# Nanobody substitutions at an NFACT RNA-binding domain

An arginine on a target loop, paired with acidic side chains from the binder, was the most distinctive residue of the site. The target was a bacterial NFACT RNA-binding domain-containing protein, and the binder was a nanobody (VHH). All structures and effects on binding reported here were predicted by computation, not measured.

Target sequence: MMPEVFEYVLPGDWIVLAGKTDADNDRLSLKIAKSDDWWFHVRGMPGSHVILRAKKGVEPDRETLKRAAAIAAYHSKARNGGVVAVSCTQARYVSKPPGAKPGTVSIRKEIVLKVHPGIEER

Starting nanobody: QVQLVESGGGLVQAGGSLRLSCAASGYTSSIDWMGWYRQAPGKERELVAGIDTDDGSTYYADSVKGRFTISRDNAKNTVYLQMNSLKPEDTAVYYCAASPRGRLGDLYWGQGTQVTVSS

Structure prediction before any mutation:
Amino acid sequence: MMPEVFEYVLPGDWIVLAGKTDADNDRLSLKIAKSDDWWFHVRGMPGSHVILRAKKGVEPDRETLKRAAAIAAYHSKARNGGVVAVSCTQARYVSKPPGAKPGTVSIRKEIVLKVHPGIEER
Amino acid sequence: QVQLVESGGGLVQAGGSLRLSCAASGYTSSIDWMGWYRQAPGKERELVAGIDTDDGSTYYADSVKGRFTISRDNAKNTVYLQMNSLKPEDTAVYYCAASPRGRLGDLYWGQGTQVTVSS
Repeated sequence: MMPEVFEYVLPGDWIVLAGKTDADNDRLSLKIAKSDDWWFHVRGMPGSHVILRAKKGVEPDRETLKRAAAIAAYHSKARNGGVVAVSCTQARYVSKPPGAKPGTVSIRKEIVLKVHPGIEER
Repeated sequence: QVQLVESGGGLVQAGGSLRLSCAASGYTSSIDWMGWYRQAPGKERELVAGIDTDDGSTYYADSVKGRFTISRDNAKNTVYLQMNSLKPEDTAVYYCAASPRGRLGDLYWGQGTQVTVSS
């Protein structure tokens, strides 16, 4: 089943998907995301799982990664605040621990991006 | 695995100050973020301030920026919330929270401490 998501297009035609509910987040992260897609979630608070769709043979630059991270911050409890830390990894490093509640996942090999919340597509 | 105990709440007049403490115990190496939420009657719980326990970077909600300061004593696994220039709208139960390292979407919670700001 397809999750309900917000969809954004960033400069360079990068596609970003943000889950709407805990169940949508699980489906997006574990079923829809492909191994090389980039995955984002705010640290230390509830928020959407956010996917930046990978492009074959193309690495996103840091500005593209930060824009996707800013979308994750926008879809979080940090929306109305300042700079927030966002975990970023690839979808292959995201897994569901046995018995975990919807929206709860484990991640590995993260980098951390510091961003202001925002949805600036251009 | 991790227990969080808040202290420092109470009744204070508008314009006053309070300092909240949250001591973490147990397997504290398993957390990488600590922070404060608050919940006023009839309202949803909101994030007030947070601190990354690895690099010390901080977050503040716009409603408290410039008035509240979060800090951490790494040696004691304790975070503090210094609340200055308190307003009646700051009245809430304040909850300490901590995030498990490498597991997102779930938080450890304290039991809460009441802060009441009178006019």

Numbering is sequential along each chain and follows no antibody scheme. Initially, binder D32 and D52 formed salt bridges with that arginine, R43, while binder D55 and S57 engaged target K114. Binder Y59 lay against the target loop from A78 to G82, and CDR3 placed L104 against target W39, H41 and I107. Each variant was built from, and compared with, the best design so far.

## Y59L + L107D

Y59L + L107D was predicted to impair binding severely. In CDR2, Y59 had hydrogen-bonded to the target A78 backbone and rested against A78, G81, G82 and V84, while L107 in CDR3 had contacted target G44. The variant could not be placed reliably. Leucine lacks tyrosine's ring and hydroxyl, but the new charge at 107 may also have contributed.

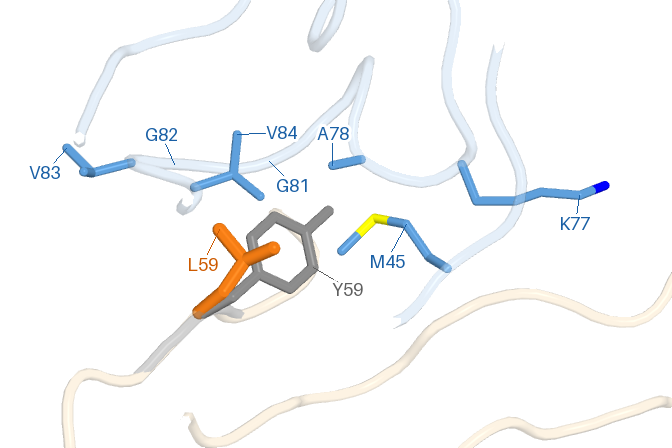
Y59L overlaid on the earlier pose, with the old side chain gray, the new one orange and target residues, including A78, G82 and V84, blue. Only one of the repeated predictions is pictured each time, with dashes for its possible hydrogen bonds; the description keeps to bonds found in a majority of the models.

## D52E + R103M

Predicted affinity increased with D52E + R103M. In CDR2, the longer E52 kept the salt bridge to target R43 and added packing against R43 and A85. In CDR3, M103 retained contact with target P97 and exchanged T104 for S106, to which the binder G102 backbone gained a hydrogen bond. Better packing at either position could explain the gain, and both substitutions were carried forward.

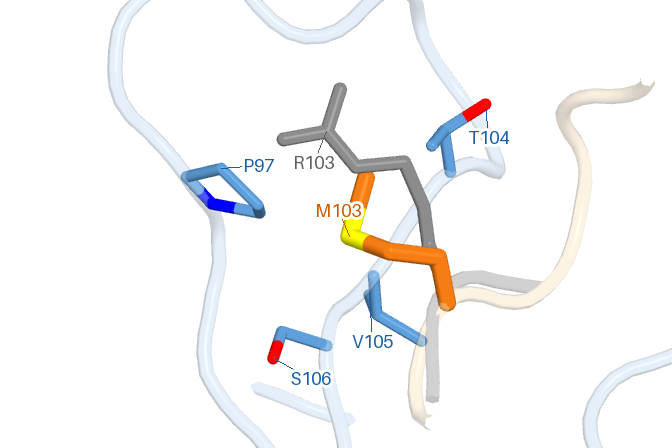
R103M beside target P97, T104 and S106.

## D55W + L107N

The D55W + L107N variant was predicted to bind worse. Tryptophan in CDR2 lay against target V112 and K114 but gave up the K114 salt bridge, and N107 lost leucine's marginal contact with target G44. Packing of binder E52 on R43 and binder Y59 on V84 also disappeared. The added nonpolar surface apparently did not repay these losses.

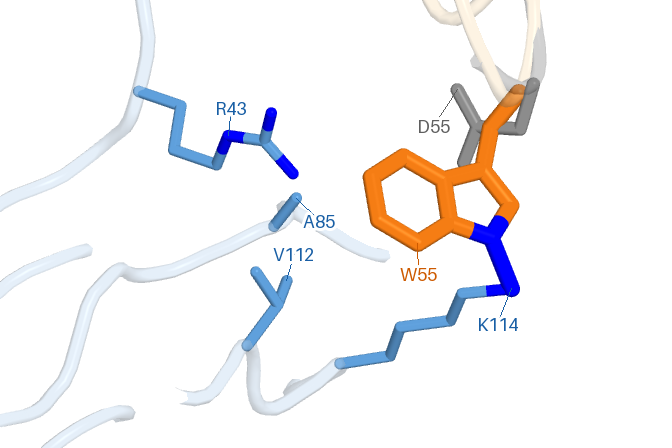
D55W near target V112 and K114, with the old binder overlaid on the new pose.

## S57D

Computed binding went down with S57D. This CDR2 serine had hydrogen-bonded to target K114; aspartate packed against the lysine and formed a salt bridge, while binder E52 lost contact with target A85. The new charge pair may have been outweighed by the cost of desolvating another carboxylate near binder D55.

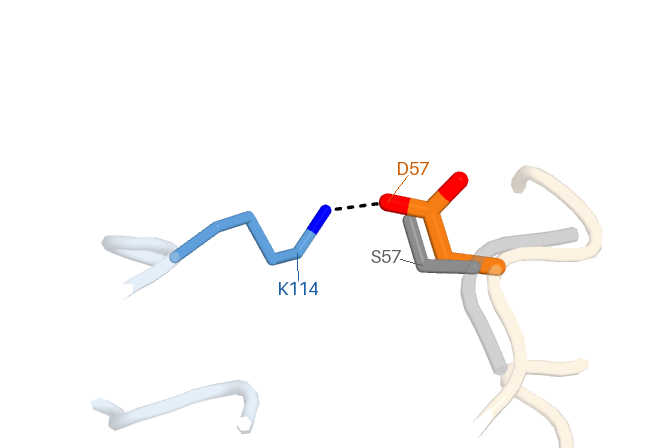
S57D beside target K114.

## L104P

L104P was predicted to improve binding greatly and was carried forward. Proline kept leucine's contacts with target W39, H41 and I107 but, having no amide hydrogen, lost the backbone hydrogen bond with V105. Hydrogen bonds from binder G102 and G105 to target S106 and T104 also went, as did binder M103's contact with P97. The contacts therefore did not explain the gain. One possibility is that proline restricted CDR3 to a shape suited to this patch.

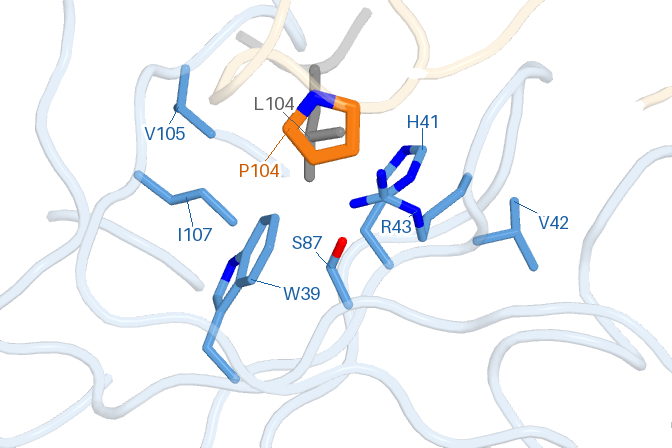
L104P among target W39, H41, V105 and I107.

## G102K + G105R

G102K + G105R was predicted to be highly damaging. In CDR3, G102 had shared a backbone hydrogen bond with target I107, and G105 had grazed target H41, V42, G44 and M45. No dependable complex emerged. Long cationic side chains may have crowded the interface or excluded backbone conformations available to glycine.

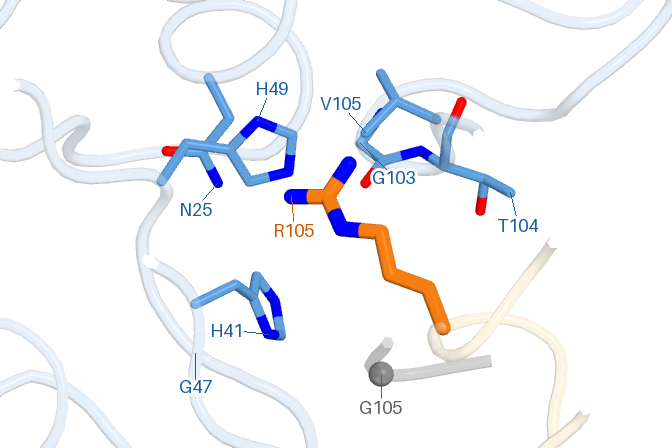
G105R overlaid on the earlier pose, near target H41, H49 and T104.

## D106S + L107Q

With D106S + L107Q in CDR3, computed binding went up. Binder position 106 stayed in marginal contact with target T104, while Q107 replaced leucine's packing on target G44 with a hydrogen bond to its backbone. Binder L47 gained contact with target K77, and binder Y59 and Y60 recovered hydrogen bonds to A78 and G82. An amide suits exposed backbone, although its contribution was not isolated. Both substitutions were retained.

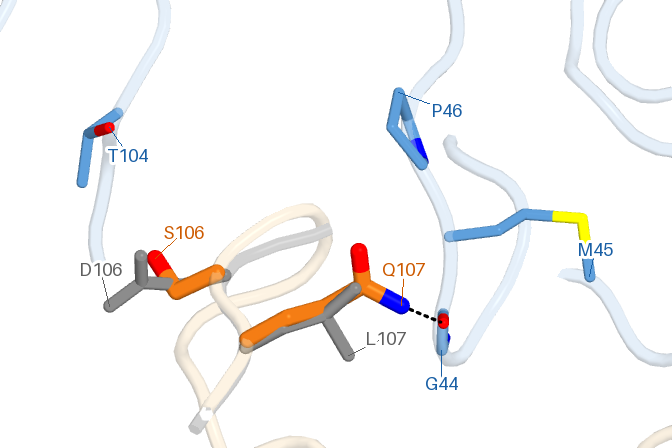
L107Q and D106S near target G44, M45 and T104.

## D55Y + S99D

Predicted affinity decreased sharply with D55Y + S99D. D55 had paired with target K114, and S99 in CDR3 had hydrogen-bonded to the target G44 backbone. The variant's position was uncertain, but tyrosine cannot form the salt bridge, and aspartate cannot replace serine as a hydrogen-bond donor.

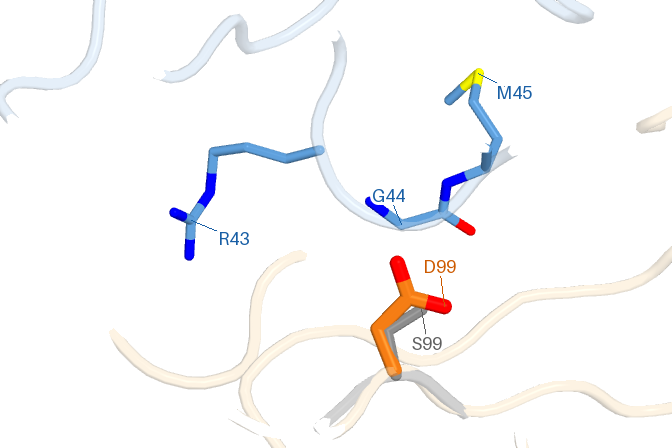
S99D overlaid on the earlier pose, beside target R43, G44 and M45.

## D32I + E52T

The nanobody carrying D32I + E52T was predicted to bind far worse. Both D32 in CDR1 and E52 had formed salt bridges with target R43, and no reliable arrangement was found without them. Any relief of repulsion between binder D32 and target E110 was probably small beside the loss of the arginine's partners.

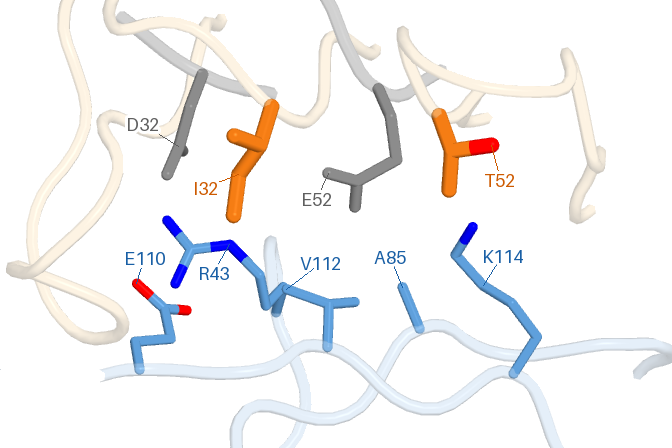
E52T and D32I near target R43, A85 and E110.

## G105D + Q107L

G105D + Q107L was predicted to impair binding strongly. Where glycine had only brushed the target, D105 pressed against H41 and hydrogen-bonded to H49; L107 traded the target G44 hydrogen bond for packing. Binder E44 gained a salt bridge with target K77, but binder L47 lost K77, and Y59 lost its A78 hydrogen bond and G82 contact. The new interactions seemingly came at the expense of fit elsewhere.

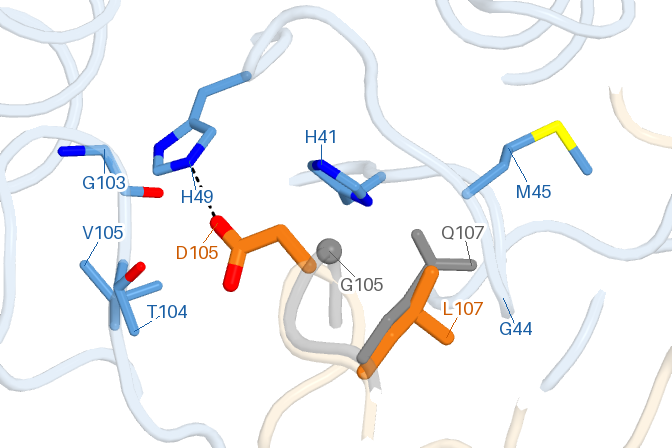
G105D and Q107L near target H41, G44 and H49.

## Y59Q + Q107F

Computed binding fell steeply with Y59Q + Q107F. Q59 left tyrosine's site around target A78 and V84 and only skimmed R43, G44 and M45. F107 lay against target G44 and M45 without glutamine's hydrogen bond. Binder L47 also lost target M45 and K77, and E52 lost A85, suggesting a broader loosening of the interface.

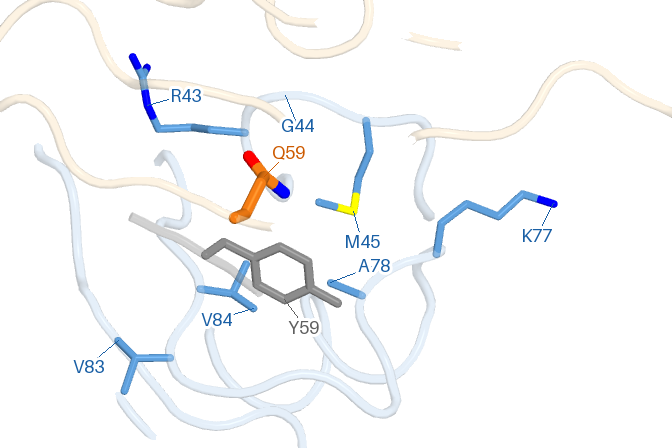
Y59Q with target R43, M45, A78 and V84.

## M103R + S106P

A large decrease in predicted affinity followed M103R + S106P. Binder M103 had rested on target S106, whereas the binder's own S106 had scarcely reached target T104. The new contacts could not be assigned with confidence. Because arginine at 103 had been compatible with the starting complex, backbone restriction by P106 was a plausible but untested cause.

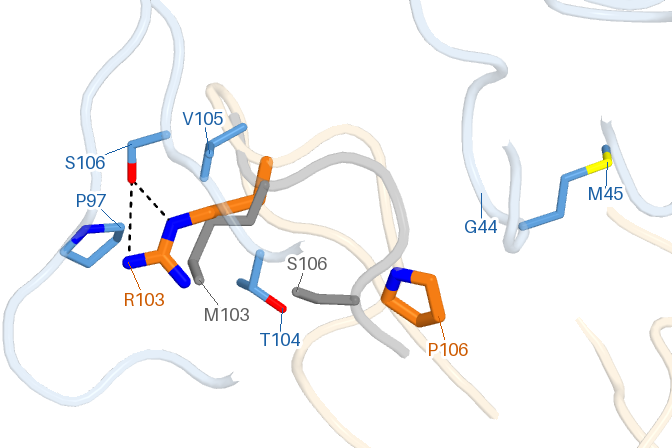
M103R and S106P near target P97, T104 and S106.

## D55Q + M103N

D55Q + M103N was predicted to be severely damaging. Neutral amides replaced both the charge paired with target K114 and the nonpolar chain lying against target S106. No trustworthy complex was obtained, and either loss could have been responsible.

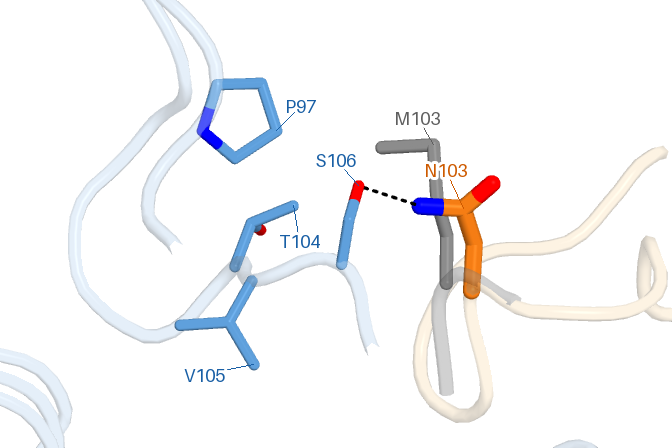
M103N beside target P97, T104 and S106.

## D55E + S99N

The D55E + S99N variant was predicted to bind much worse. In principle, glutamate could have preserved the salt bridge to target K114, and asparagine the hydrogen bond to target G44, yet the binder found no well-defined position. Side-chain size probably mattered at one or both sites.

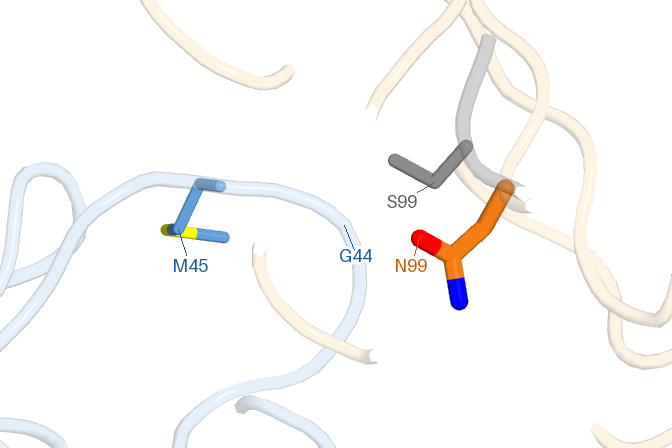
S99N beside target G44 and M45.

## D55W

On its own, D55W greatly decreased predicted affinity. The salt bridge to target K114 gave way to a glancing contact. Binder E52 and D62 also lost packing on target R43 and N80, and Y59 lost its hydrogen bond to A78. This variant isolated position 55 and supported the inference that its aspartate helped hold the wider interface in place.

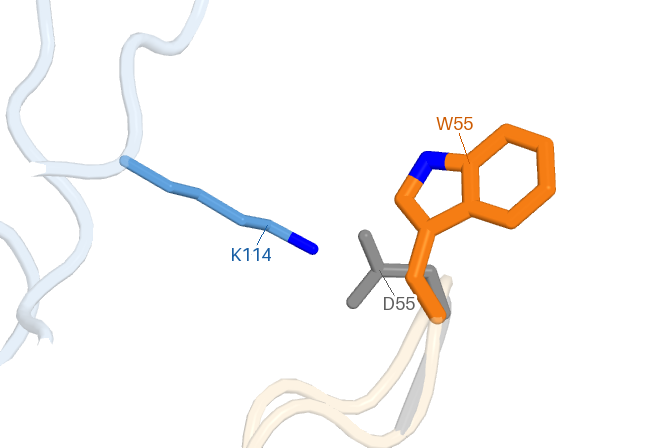
D55W beside target K114.

## E52S + Q107L

E52S + Q107L was predicted to impair binding. Serine hardly reached target R43, losing glutamate's salt bridge and packing, and L107 contacted target G44 without a hydrogen bond. Binder D54 and E44 gained salt bridges with target R43 and K77. These apparently did not compensate, as binder L47 lost K77 and binder S57 and Y59 lost their hydrogen bonds to K114 and A78.

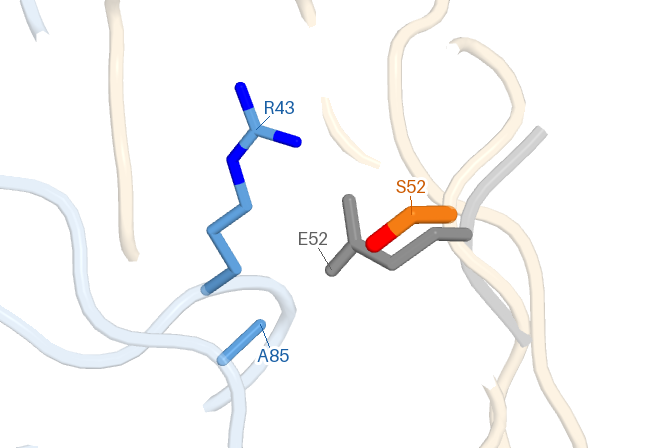
E52S beside target R43 and A85.

## Y59P + G105N

For Y59P + G105N, computed binding dropped substantially. P59 lost tyrosine's contacts and merely brushed target V83, while framework residues L47, Y60 and D62 lost interactions with target K77, G82 and N80. Unlike glycine, N105 packed against target H41 and hydrogen-bonded to H49 and the G103 backbone, and binder P104 gained contacts with target R43 and G44. Extra CDR3 contacts appeared unable to offset the losses around position 59.

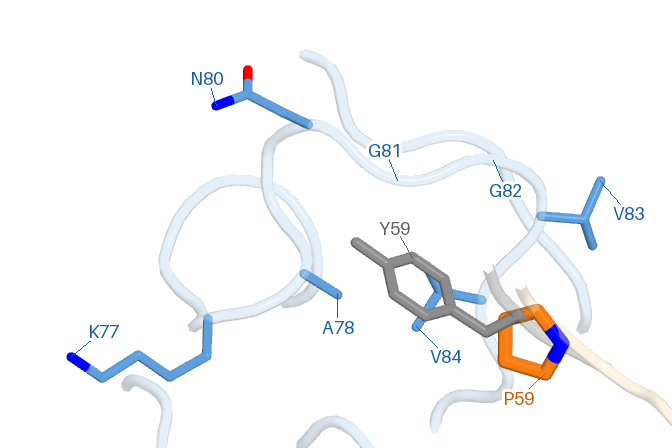
Y59P near target A78, G82, V83 and V84.

## D32P + S99N

D32P + S99N was predicted to weaken binding greatly. It removed a salt-bridge partner of target R43 and enlarged the side chain that had bonded to the target G44 backbone. The modelled complex was too uncertain to interpret. Proline may also have distorted CDR1, but neither substitution was examined alone.

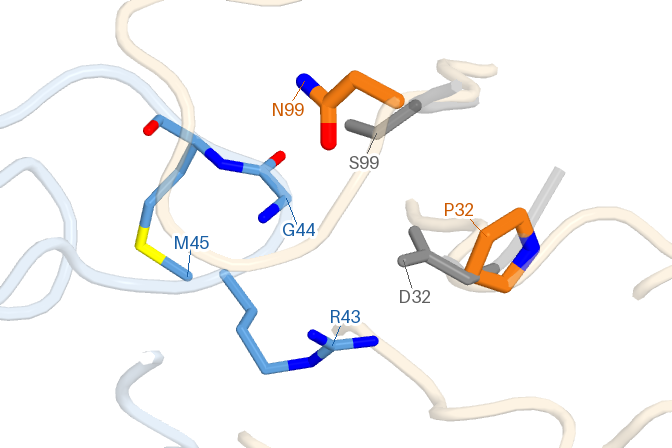
D32P and S99N overlaid on the earlier pose, near target R43, G44 and M45.

## Final design and interface preferences

The best design overall carried D52E + R103M + L104P + D106S + L107Q. It was predicted to bind far better than the starting nanobody, and its interface was modelled with confidence.

Final nanobody: QVQLVESGGGLVQAGGSLRLSCAASGYTSSIDWMGWYRQAPGKERELVAGIETDDGSTYYADSVKGRFTISRDNAKNTVYLQMNSLKPEDTAVYYCAASPRGMPGSQYWGQGTQVTVSS

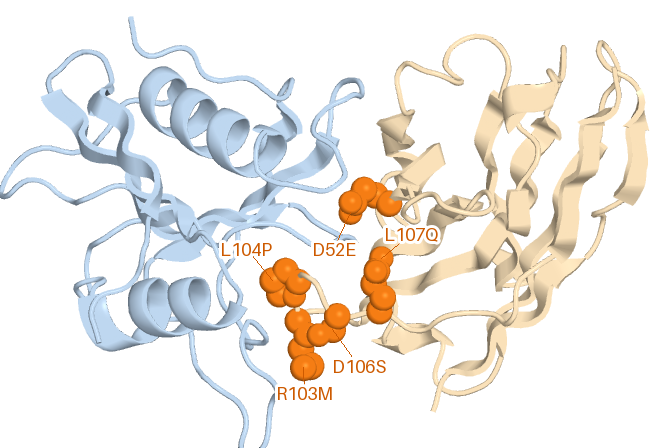
The final complex, with the target pale blue, the binder pale orange and side chains that differ from the start as orange spheres.

The predictions favored acidic binder residues at the target's positive charges: D32 and E52 at R43, and D55 at K114 alongside a neutral S57. They also favored tyrosine at 59, offering a ring and a hydroxyl to the target's A78 to V84 segment, supported by framework L47, Y60 and D62. In CDR3, proline at 104 against target W39, H41 and I107 gave the only gain traced to a single substitution. Preferences for methionine at 103, serine at 106, glycines at 102 and 105, and the hydrogen-bonding S99 and Q107 at target G44 rested on paired substitutions, as did those at 32, 52 and 59.

The predictions disfavored removing the acids facing R43 and K114, adding another at 57, replacing Y59, or enlarging the small residues at 99, 102 and 105. New salt bridges and hydrogen bonds repeatedly accompanied worse computed binding when established contacts were lost elsewhere, so the predictions favored overall fit above any one added contact.